# Two helices against the Met22, Phe101 and Asp103 surface: a design review

The target is a NifB/NifX family molybdenum-iron cluster-binding protein from *Desulfovulcanus ferrireducens*; the stretch used may be one domain of it.

Target sequence: SKLVLPVSESRPYVAVATREGMLVNQHLGEARRLQIWGQKEGGYYLVEERTTPRPGCGPKRWKELSEILQDCRAVLASSIGESPRKILEENGIIPVECSGFIDAGLAAVYGAEDISVLKGRRRGLAGGCCSGGGRGGGCG

Starting binder sequence: NKKEKYKYFKKLLKRVFKEYYELLAEEHGGKIDEEQIKEAIRRVYRYAKRYFKRYGIVFDFDEDFLLQ

Structure prediction before any mutation:
């Protein structure tokens, strides 16, 4: 039998399409590896990297990715095509198009009461006005 | 070796700054002013210091490195 668990327990992680581990800067379809990030007291941490399914398998590729990311609540990439977006959503993984620093993207996902509001709507997490002095100053 | 690793990270920082600058510029209609550039540099250096510390690499770039 299967136990239905809260998202925080069943999908504790966030997958990130990144070339170097600082910025969200790869298209999902082009990323051969995804960094898996988690949250713990005081911050975020890299769990591991996972290899994505090979290109050229059509929708089957995205179903396989959904299984590889079954412990992830979201995937962050600079762009996500319509087919992978639909398939990921159907399998409980919120697709988030964003750019900018990884920890800003993670903060958006882990700080959201309902992460479904993030899907397909964000173009940038650069936060161009959020650079005030001191902790928490002026950033919205 | 250490020289090759250091050279790689210098190139990495410049690429990350260029990418971040382009994101900010796009968000602000194509250009950003001098104060926005300085803040972008500070943010990149803040992240780079944590990144270098995680990998055990000494961060010794001055604040003008990314402007070169």
């Amino acid at each position: 039998s299967k136990l239905v668990l809260p998202v925080s327990e069943s999908r504790p992680y966030v997958a990130v399409a990144t070339r170097e581990g600082m910025l969200v800067n790869q298209h999902l379809g082009e990323a051969r590896r995804l960094q898996i990030w988690g949250q713990k007291e005081g911050g975020y941490y890299l769990v591991e990297e996972r290899t994505t399914p090979r290109p050229g398998c059509g929708p089957k590729r995205w179903k396989e990715l959904s299984e590889i990311l079954q412990d992830c609540r979201a995937v962050l990439a600079s762009s996500i095509g319509e087919s992978p977006r639909k398939i990921l959503e159907e399998n409980g993984i919120i697709p988030v198009e964003c750019s900018g620093f990884i920890d800003a993207g993670l903060a958006a996902v882990y700080g959201a009461e309902d992460i479904s509001v993030l899907k397909g709507r964000r173009r940038g997490l650069a936060g161009g006005c959020c650079s005030g002095g001191g902790r928490g100053g002026g950033c919205g | 070796n250490k020289k090759e690793k250091y050279k790689y990270f210098k190139k990495l920082l410049k690429r990350v700054f260029k990418e971040y600058y382009e994101l900010l510029a796009e968000e602000h209609g194509g250009k950003i002013d001098e104060e926005q550039i300085k803040e972008a540099i500070r943010r990149v250096y803040r992240y780079a210091k944590r990144y270098f510390k995680r990998y055990g690499i000494v961060f010794d770039f001055d604040e003008d490195f990314l402007l070169q």

Every structure here is a model, and each effect on binding is a computed judgment, drawn from how a structure prediction model scored the interface, not a measurement.

## Helix 2 beside Phe101 and the strands

For the R43F + A48V variant, binding to the target probably deteriorated, and by a wide margin. Both positions are on the binder's second helix. Arg43 had lain against target Phe101 and hydrogen-bonded to the backbone of target Ala126, while Ala48 only grazed target Met22. The model gave no dependable placement for the variant, so the fate of those contacts is unknown. The loss of Arg43's polar contact may have contributed, but the two replacements were not separated. The parent sequence stayed as it was.

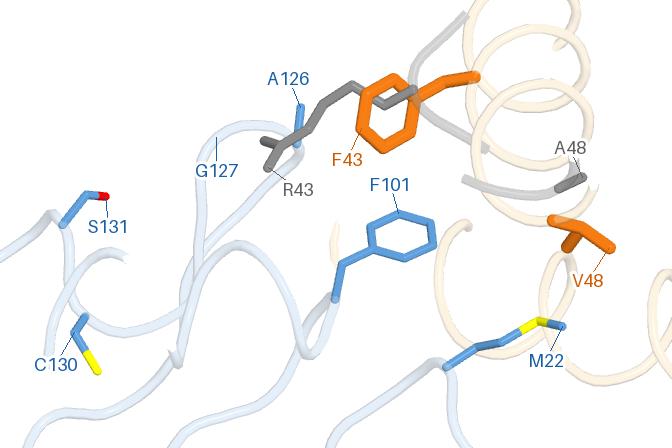
Close-up of R43F + A48V, with the old side chains in gray, the new ones in orange and target residues including Met22, Phe101 and Ala126 in blue. Dashes in these pictures mark polar contacts in a single prediction; some don't hold up in repeat predictions, and the text doesn't count them.

With R54Y adopted, the target was predicted to be held more weakly. Arg54, further along helix 2, had made only light contact with target Gly21, Trp37 and Leu46. Tyr54 settled against Leu46, and the binder shifted. Binder Tyr47 gained Met22 and binder Tyr55 gained a hydrogen bond to target Glu49, but binder Glu19 lost its salt bridge with target Arg19 and its hydrogen bond to target Asn25. Losing that charged pairing probably outweighed the new contacts. The design was not carried forward.

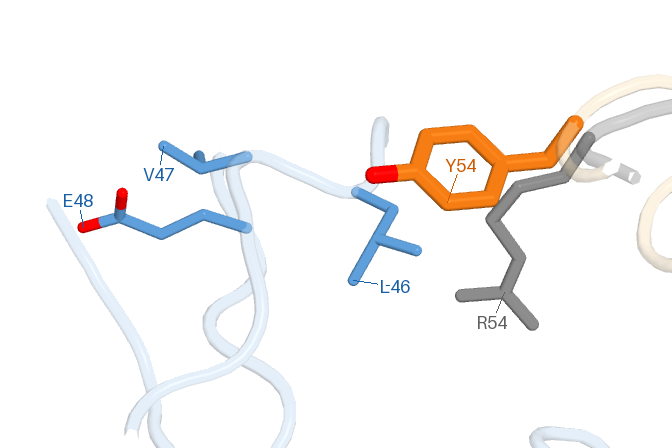
Close-up of R54Y, with the old binder laid onto the new pose, near target Leu46, Val47 and Glu48.

Flagging R43D: probably tighter than the parent sequence. This replacement returned to position 43 and swapped a long positive side chain for a short negative one. Asp43 still touched target Phe101 but no longer hydrogen-bonded to the backbone of Ala126. Next to it, binder Val44 came into contact with Phe101. That added nonpolar contact may have helped, though the contacts alone do not fully explain the gain. R43D became part of the parent sequence.

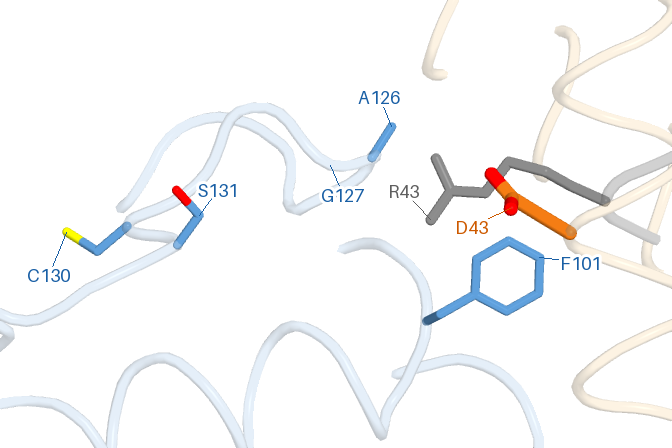
Close-up of R43D, near target Phe101, Ala126 and Gly127.

## The Phe101 and Met22 contacts

For the Y20W + Y47W variant, binding to the target probably deteriorated. Tyr20 on helix 1 and Tyr47 on helix 2 both leaned on target Phe101, and Tyr47 also reached target Asp103. Trp20 kept Phe101 and added target Gly100 and Ala126; Trp47 kept both of its partners. Binder Leu24, however, lost its contact with Ala126. The larger rings may have fitted less comfortably, but the pair was tried together, so neither can be singled out. The parent sequence was kept.

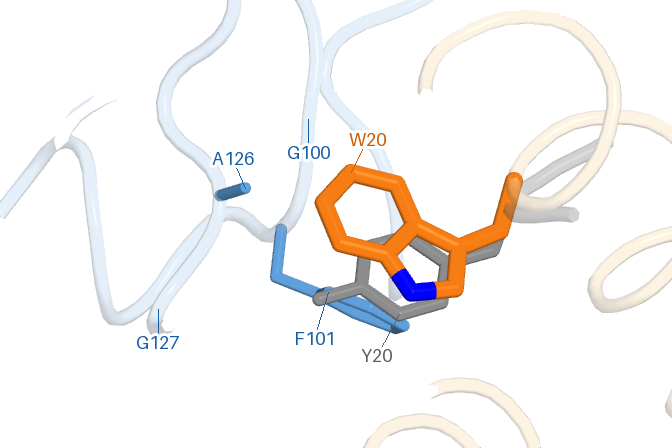
Close-up of Y20W, near target Gly100, Phe101 and Ala126.

With L13I adopted, the target was predicted to be held about equally tightly. Leu13 sits on helix 1 against target Met22, and Ile13 made the same contact. Elsewhere, binder Leu24 lost Ala126, and binder Tyr51 lost its contacts with target Glu20 and Gly21. The two side chains are alike in size and greasiness, which probably explains why so little changed. With no clear gain, Leu13 stayed.

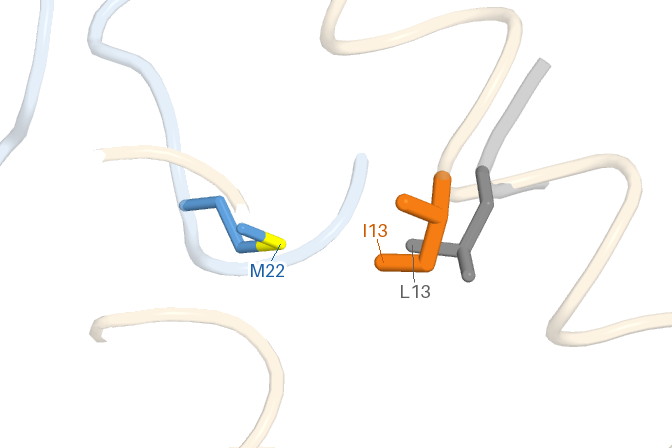
Close-up of L13I, near target Met22.

## Asp103 and the middle of helix 2

Flagging L24Q + I41K + Y47N + R50K: probably tighter than the parent sequence. Leu24, on helix 1, had touched target Ala126; Gln24 only brushed target Gly127. Position 41 had no steady target contact before or after. On helix 2, Asn47 kept target Phe101 but gave up Asp103, while Lys50 kept the salt bridge with Asp103 that Arg50 had made. Binder Arg54 now formed a second salt bridge to Asp103, and binder Tyr55 reached target Leu46. Binder Tyr51 lost its contacts with target Glu20. Doubling the positive charge paired with Asp103 is a plausible benefit, but the four replacements cannot be ranked. All four were carried forward.

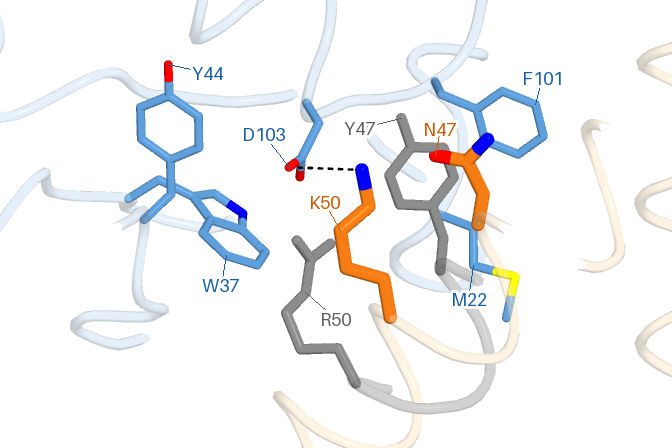
Close-up of Y47N + R50K, near target Met22, Trp37, Phe101 and Asp103.

For the K50W variant, binding to the target probably deteriorated. Lys50 had both touched target Asp103 and formed a salt bridge with it. Trp50 lay against Asp103 and target Trp37, but the pose moved, binder Arg54 lost its own salt bridge with Asp103, and binder Val44 left Phe101. An acidic residue left without a positive partner is a likely reason for the drop. Lys50 was retained.

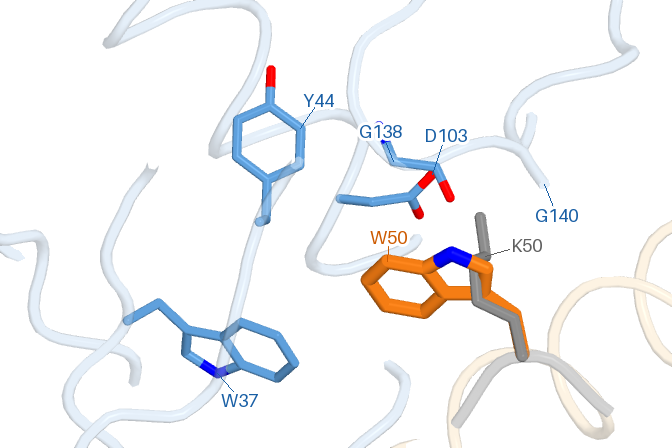
Close-up of K50W, near target Trp37, Tyr44 and Asp103.

## Helix 1 over the Met22 loop

With V16R adopted, the target was predicted to be held far more weakly. Val16 sits on helix 1, where it touched target Glu20, Met22 and Leu23. For Arg16 the model offered no pose worth reading, so its contacts cannot be described. A long, charged side chain is probably hard to accommodate where a small nonpolar one had met Met22 and Leu23. The parent sequence was unchanged.

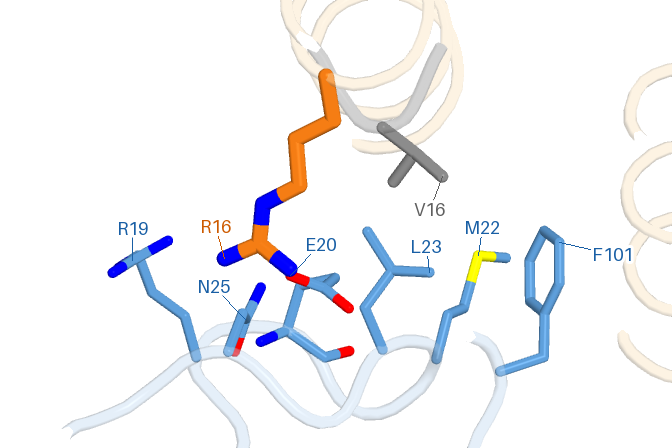
Close-up of V16R, with the variant laid onto the earlier design's pose, near target Glu20, Met22 and Leu23.

Flagging E19K + V44A + K50R + Y51F: probably much looser than the parent sequence. Before the change, binder Glu19 paired with target Arg19 and hydrogen-bonded to target Asn25; Val44 touched Phe101; Lys50 paired with Asp103; and Tyr51 touched target Met22, Trp37, Ile102 and Asp103, with hydrogen bonds at the last two. The variant's placement was too uncertain to interpret. Lys19 would put like charge beside Arg19, one possible reason, but four simultaneous replacements leave the cause open. None was adopted.

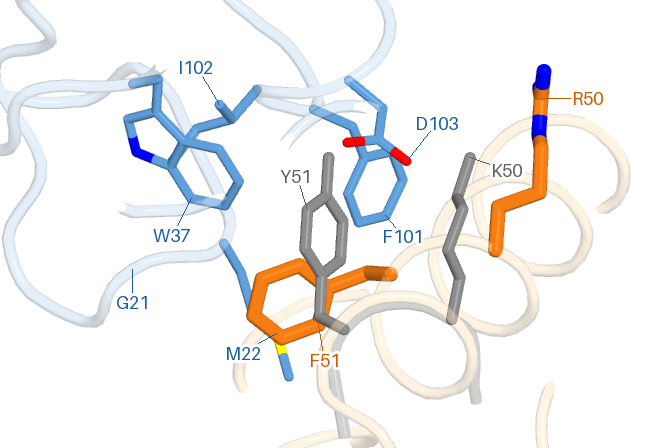
Close-up of K50R + Y51F, near target Met22, Trp37, Ile102 and Asp103.

For the V16Q variant, binding to the target probably deteriorated, again by a large margin. The same valine, with its contacts to target Glu20, Met22 and Leu23, was exchanged for a side chain that is polar but uncharged. Once more the model reached no reliable pose. Since Gln16 fared as badly as Arg16, charge alone is unlikely to be the problem; polarity or added length at this nonpolar contact may be. Val16 stayed in the parent sequence.

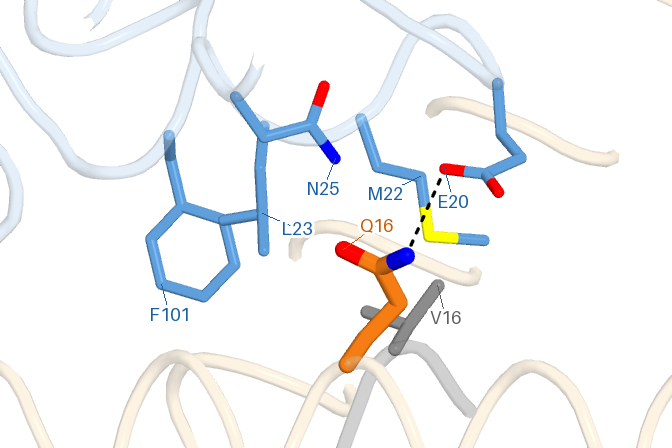
Close-up of V16Q, near target Glu20, Met22 and Leu23.

## The Arg123 loop and the end of helix 1

With E27L + I57L adopted, the target was predicted to be held about equally tightly. Glu27, near the end of helix 1, had made only slight contact with target Leu125 and Ala126. Leu27 rested on target Arg123 and Gly124 instead. Position 57, in a loop of the binder, had no steady target contact with either residue. The firmer contact at 27 brought no predicted gain, and the contacts do not show why. Neither replacement was kept.

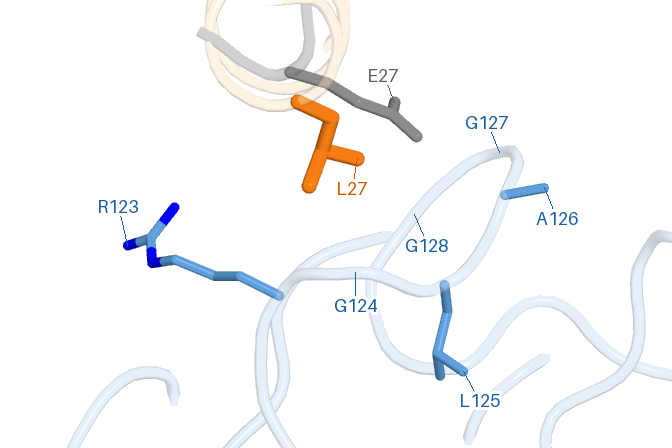
Close-up of E27L, near target Arg123, Gly124 and Ala126.

Flagging E19Y + L23F + E27D + K50L: probably much looser than the parent sequence. Tyr19 still touched target Arg19 and Leu23, but the salt bridge to Arg19 and the hydrogen bond to Asn25 were gone. Phe23 kept target Ser99 and added Arg123 and Gly124. Asp27 had no steady contact, and Leu50 only skimmed Asp103, without the salt bridge Lys50 had made. Losing two charged pairings probably cost more than Phe23 supplied, although the replacements were not tested singly. The parent sequence stood.

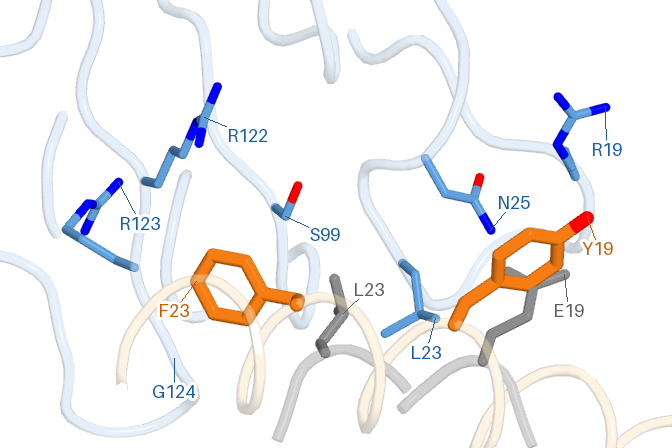
Close-up of E19Y + L23F, near target Arg19, Leu23, Ser99 and Arg123.

## Return to Asp103 and the Tyr51 contacts

For the N47R variant, binding to the target probably deteriorated sharply. Asn47 had touched target Phe101. Arg47 kept that contact and formed a salt bridge with target Asp103, but the pose shifted, and both binder Lys50 and binder Arg54 lost their salt bridges to the same aspartate. Binder Ala48 gained Met22. One positive partner had in effect replaced two, which may explain part of the loss. Asn47 was retained.

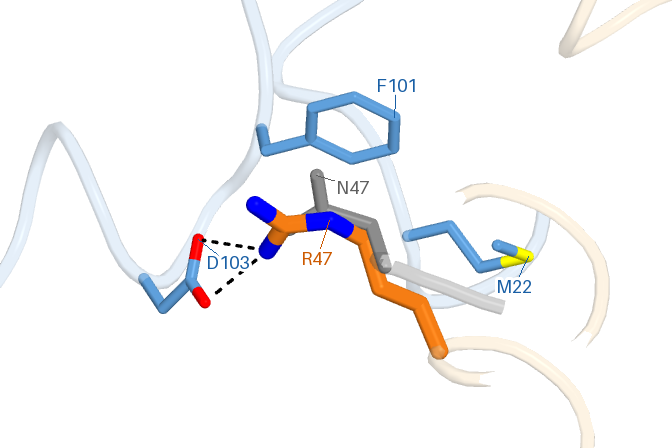
Close-up of N47R, near target Met22, Phe101 and Asp103.

With E22Q + Y51W adopted, the target was predicted to be held about equally tightly. Position 22, on helix 1, had no steady target contact in either form. Trp51 kept Met22 and hydrogen-bonded to the backbone of target Gly21, but gave up Tyr51's contacts with Trp37, Ile102 and Asp103. Binder Leu12 gained Met22 and binder Asp43 gained Phe101. A large aromatic side chain was preserved at 51, which may have helped balance the exchange. The parent sequence did not change.

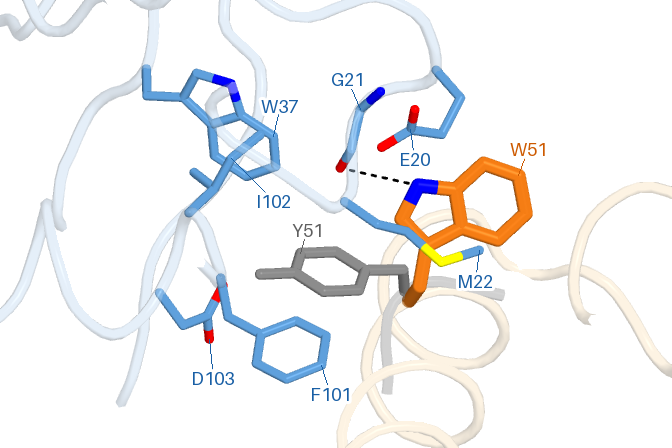
Close-up of Y51W, near target Gly21, Met22, Trp37 and Asp103.

Flagging E27V + Y51D: probably far looser than the parent sequence. Val27 touched target Gly124 and Ala126, binder Glu26 formed a salt bridge with target Arg123, and binder Asp43 gained Phe101. Asp51, however, lost Tyr51's contacts with Met22, Trp37 and Ile102, and placed a negative charge close to target Asp103. That repulsion is a likely contributor, though the replacements came as a pair. Both were dropped.

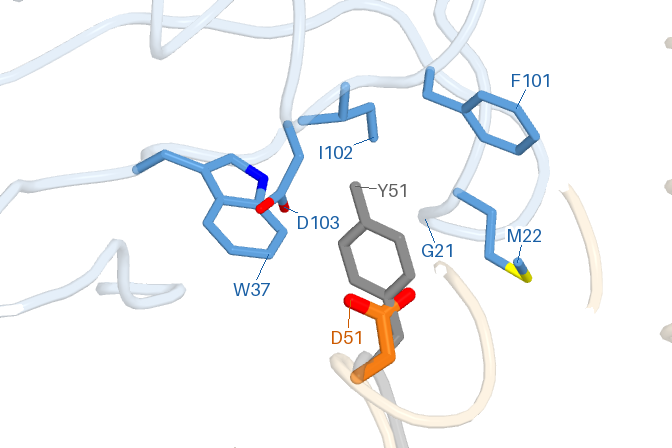
Close-up of Y51D, near target Met22, Trp37, Ile102 and Asp103.

## Helix 1 between Ser99 and Arg123

For the L23V + E27N variant, binding to the target probably improved. Val23, one carbon shorter than leucine, kept the contact with target Ser99. Asn27 made only light contact with target Arg123 and Gly124, and its neighbor in the binder, Glu26, formed a salt bridge with Arg123. The contacts do not settle which replacement mattered more, or why. Both entered the parent sequence.

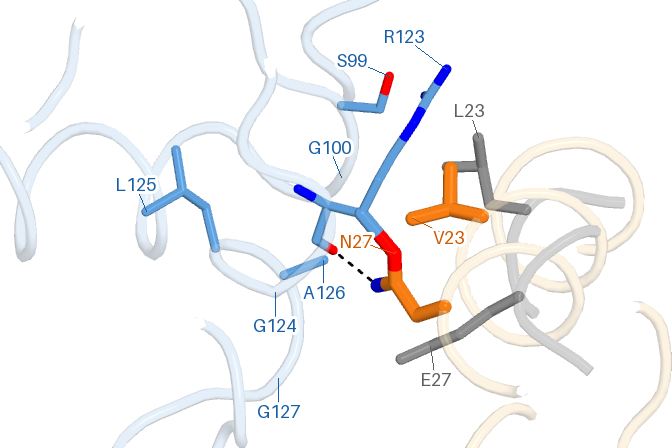
Close-up of L23V + E27N, near target Ser99, Arg123 and Gly124.

With N27L adopted, the target was predicted to be held about equally tightly. Leu27 made firmer contact with target Gly124 than Asn27 had, but the salt bridge between binder Glu26 and target Arg123 disappeared. The nonpolar contact may have offset the lost charge pairing. Asn27 remained.

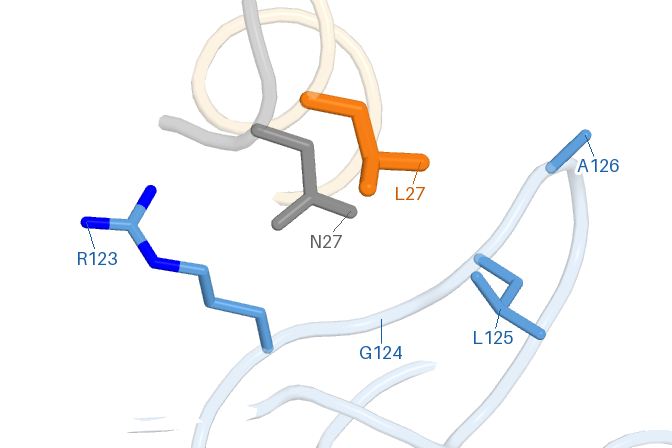
Close-up of N27L, near target Arg123, Gly124 and Ala126.

## Both helices around Phe101 and Met22

Flagging Y20H + D43E + V44I + F52T: probably much looser than the parent sequence. His20 still touched target Phe101, and Glu43 met it more firmly than Asp43 had, but Ile44 only grazed it. On helix 2, Phe52 had rested on target Met22; Thr52 had no steady target contact. The Glu26 to Arg123 salt bridge went too, as did Tyr51's contacts with Ile102. Swapping a large aromatic for a small polar side chain beside Met22 may have hurt, but the four were not separated. None was kept.

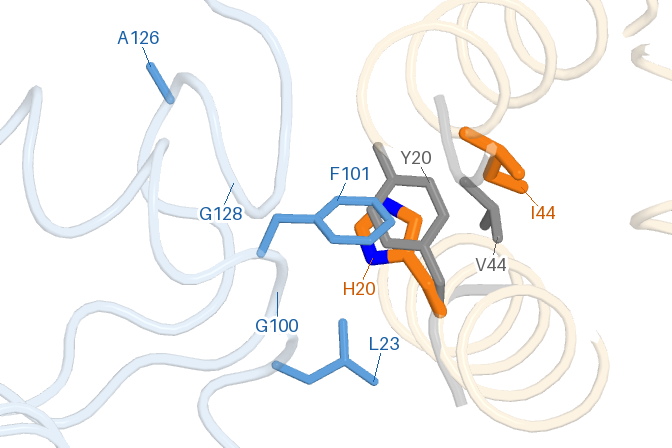
Close-up of Y20H + V44I, near target Leu23, Gly100, Phe101 and Ala126.

For the V16A + E19F + N27L + F52M variant, binding to the target probably deteriorated greatly. Val16 had by now added Phe101 to its contacts with Glu20, Met22 and Leu23; Glu19 still paired with Arg19; and Phe52 lay on Met22. The modelled placement was again too unsure to read. Because N27L alone had made little difference, the trouble more likely lay among the other three, where Phe19 could not supply the negative charge of Glu19. The parent sequence was left intact.

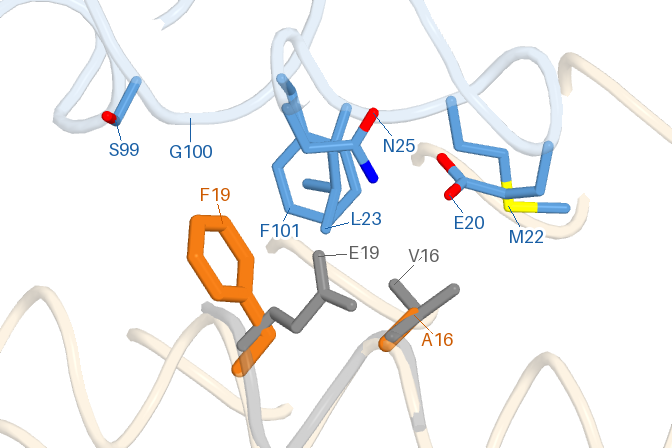
Close-up of V16A + E19F, with the variant laid onto the earlier design's pose, near target Glu20, Met22, Leu23 and Phe101.

## The resulting complex

The best design overall was the one that gained L23V + E27N on top of R43D and L24Q + I41K + Y47N + R50K. It was predicted to bind far better than the starting sequence.

Best binder sequence: NKKEKYKYFKKLLKRVFKEYYEVQAENHGGKIDEEQIKEAKRDVYRNAKKYFKRYGIVFDFDEDFLLQ

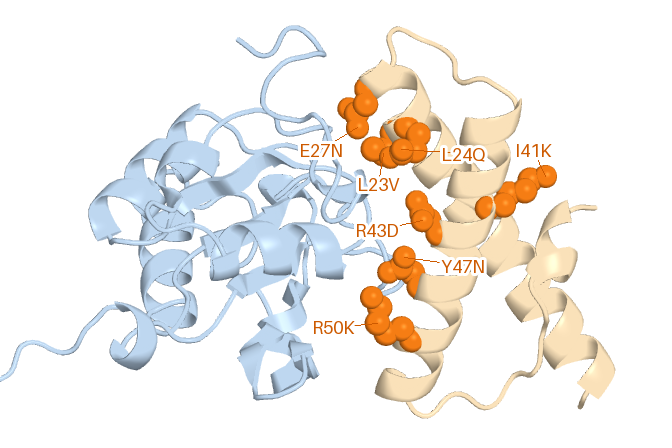
The whole final complex, with the target in pale blue, the binder in pale orange and the side chains that differ from the start as orange spheres.

## What this target wants from a binder

The predictions favor a small nonpolar side chain at binder position 16, over target Met22 and Leu23. Arginine and glutamine each failed there alone; alanine was tried only in company, so its own effect is unknown. Position 13 accepted either leucine or isoleucine against Met22.

Target Asp103 favors positive partners, supplied by Lys50 and Arg54. Tryptophan at 50 looked worse, and arginine at 47 displaced both pairings. Asn47, beside Phe101, is the safer choice so far. At position 54, tyrosine also looked worse than arginine.

Glu19 suits target Arg19 and Asn25. Every design that replaced it fared much worse, but always alongside other changes. Position 51 seems to want a large aromatic: tryptophan was tolerated with E22Q, whereas aspartate, near Asp103, did badly alongside E27V. Phenylalanine there was never tested alone.

Around Phe101, the predictions favor keeping Tyr20 and Val44, and Phe52 over Met22, with the caution that their replacements came only in groups. Aspartate at 43 beat arginine, for reasons the contacts only partly show.

Position 27 is forgiving, and valine at 23 came with a gain shared with E27N. The main things to avoid are polar or bulky side chains at 16, negative charge near Asp103, and any replacement that wins a new contact by shifting the binder off its existing salt bridges.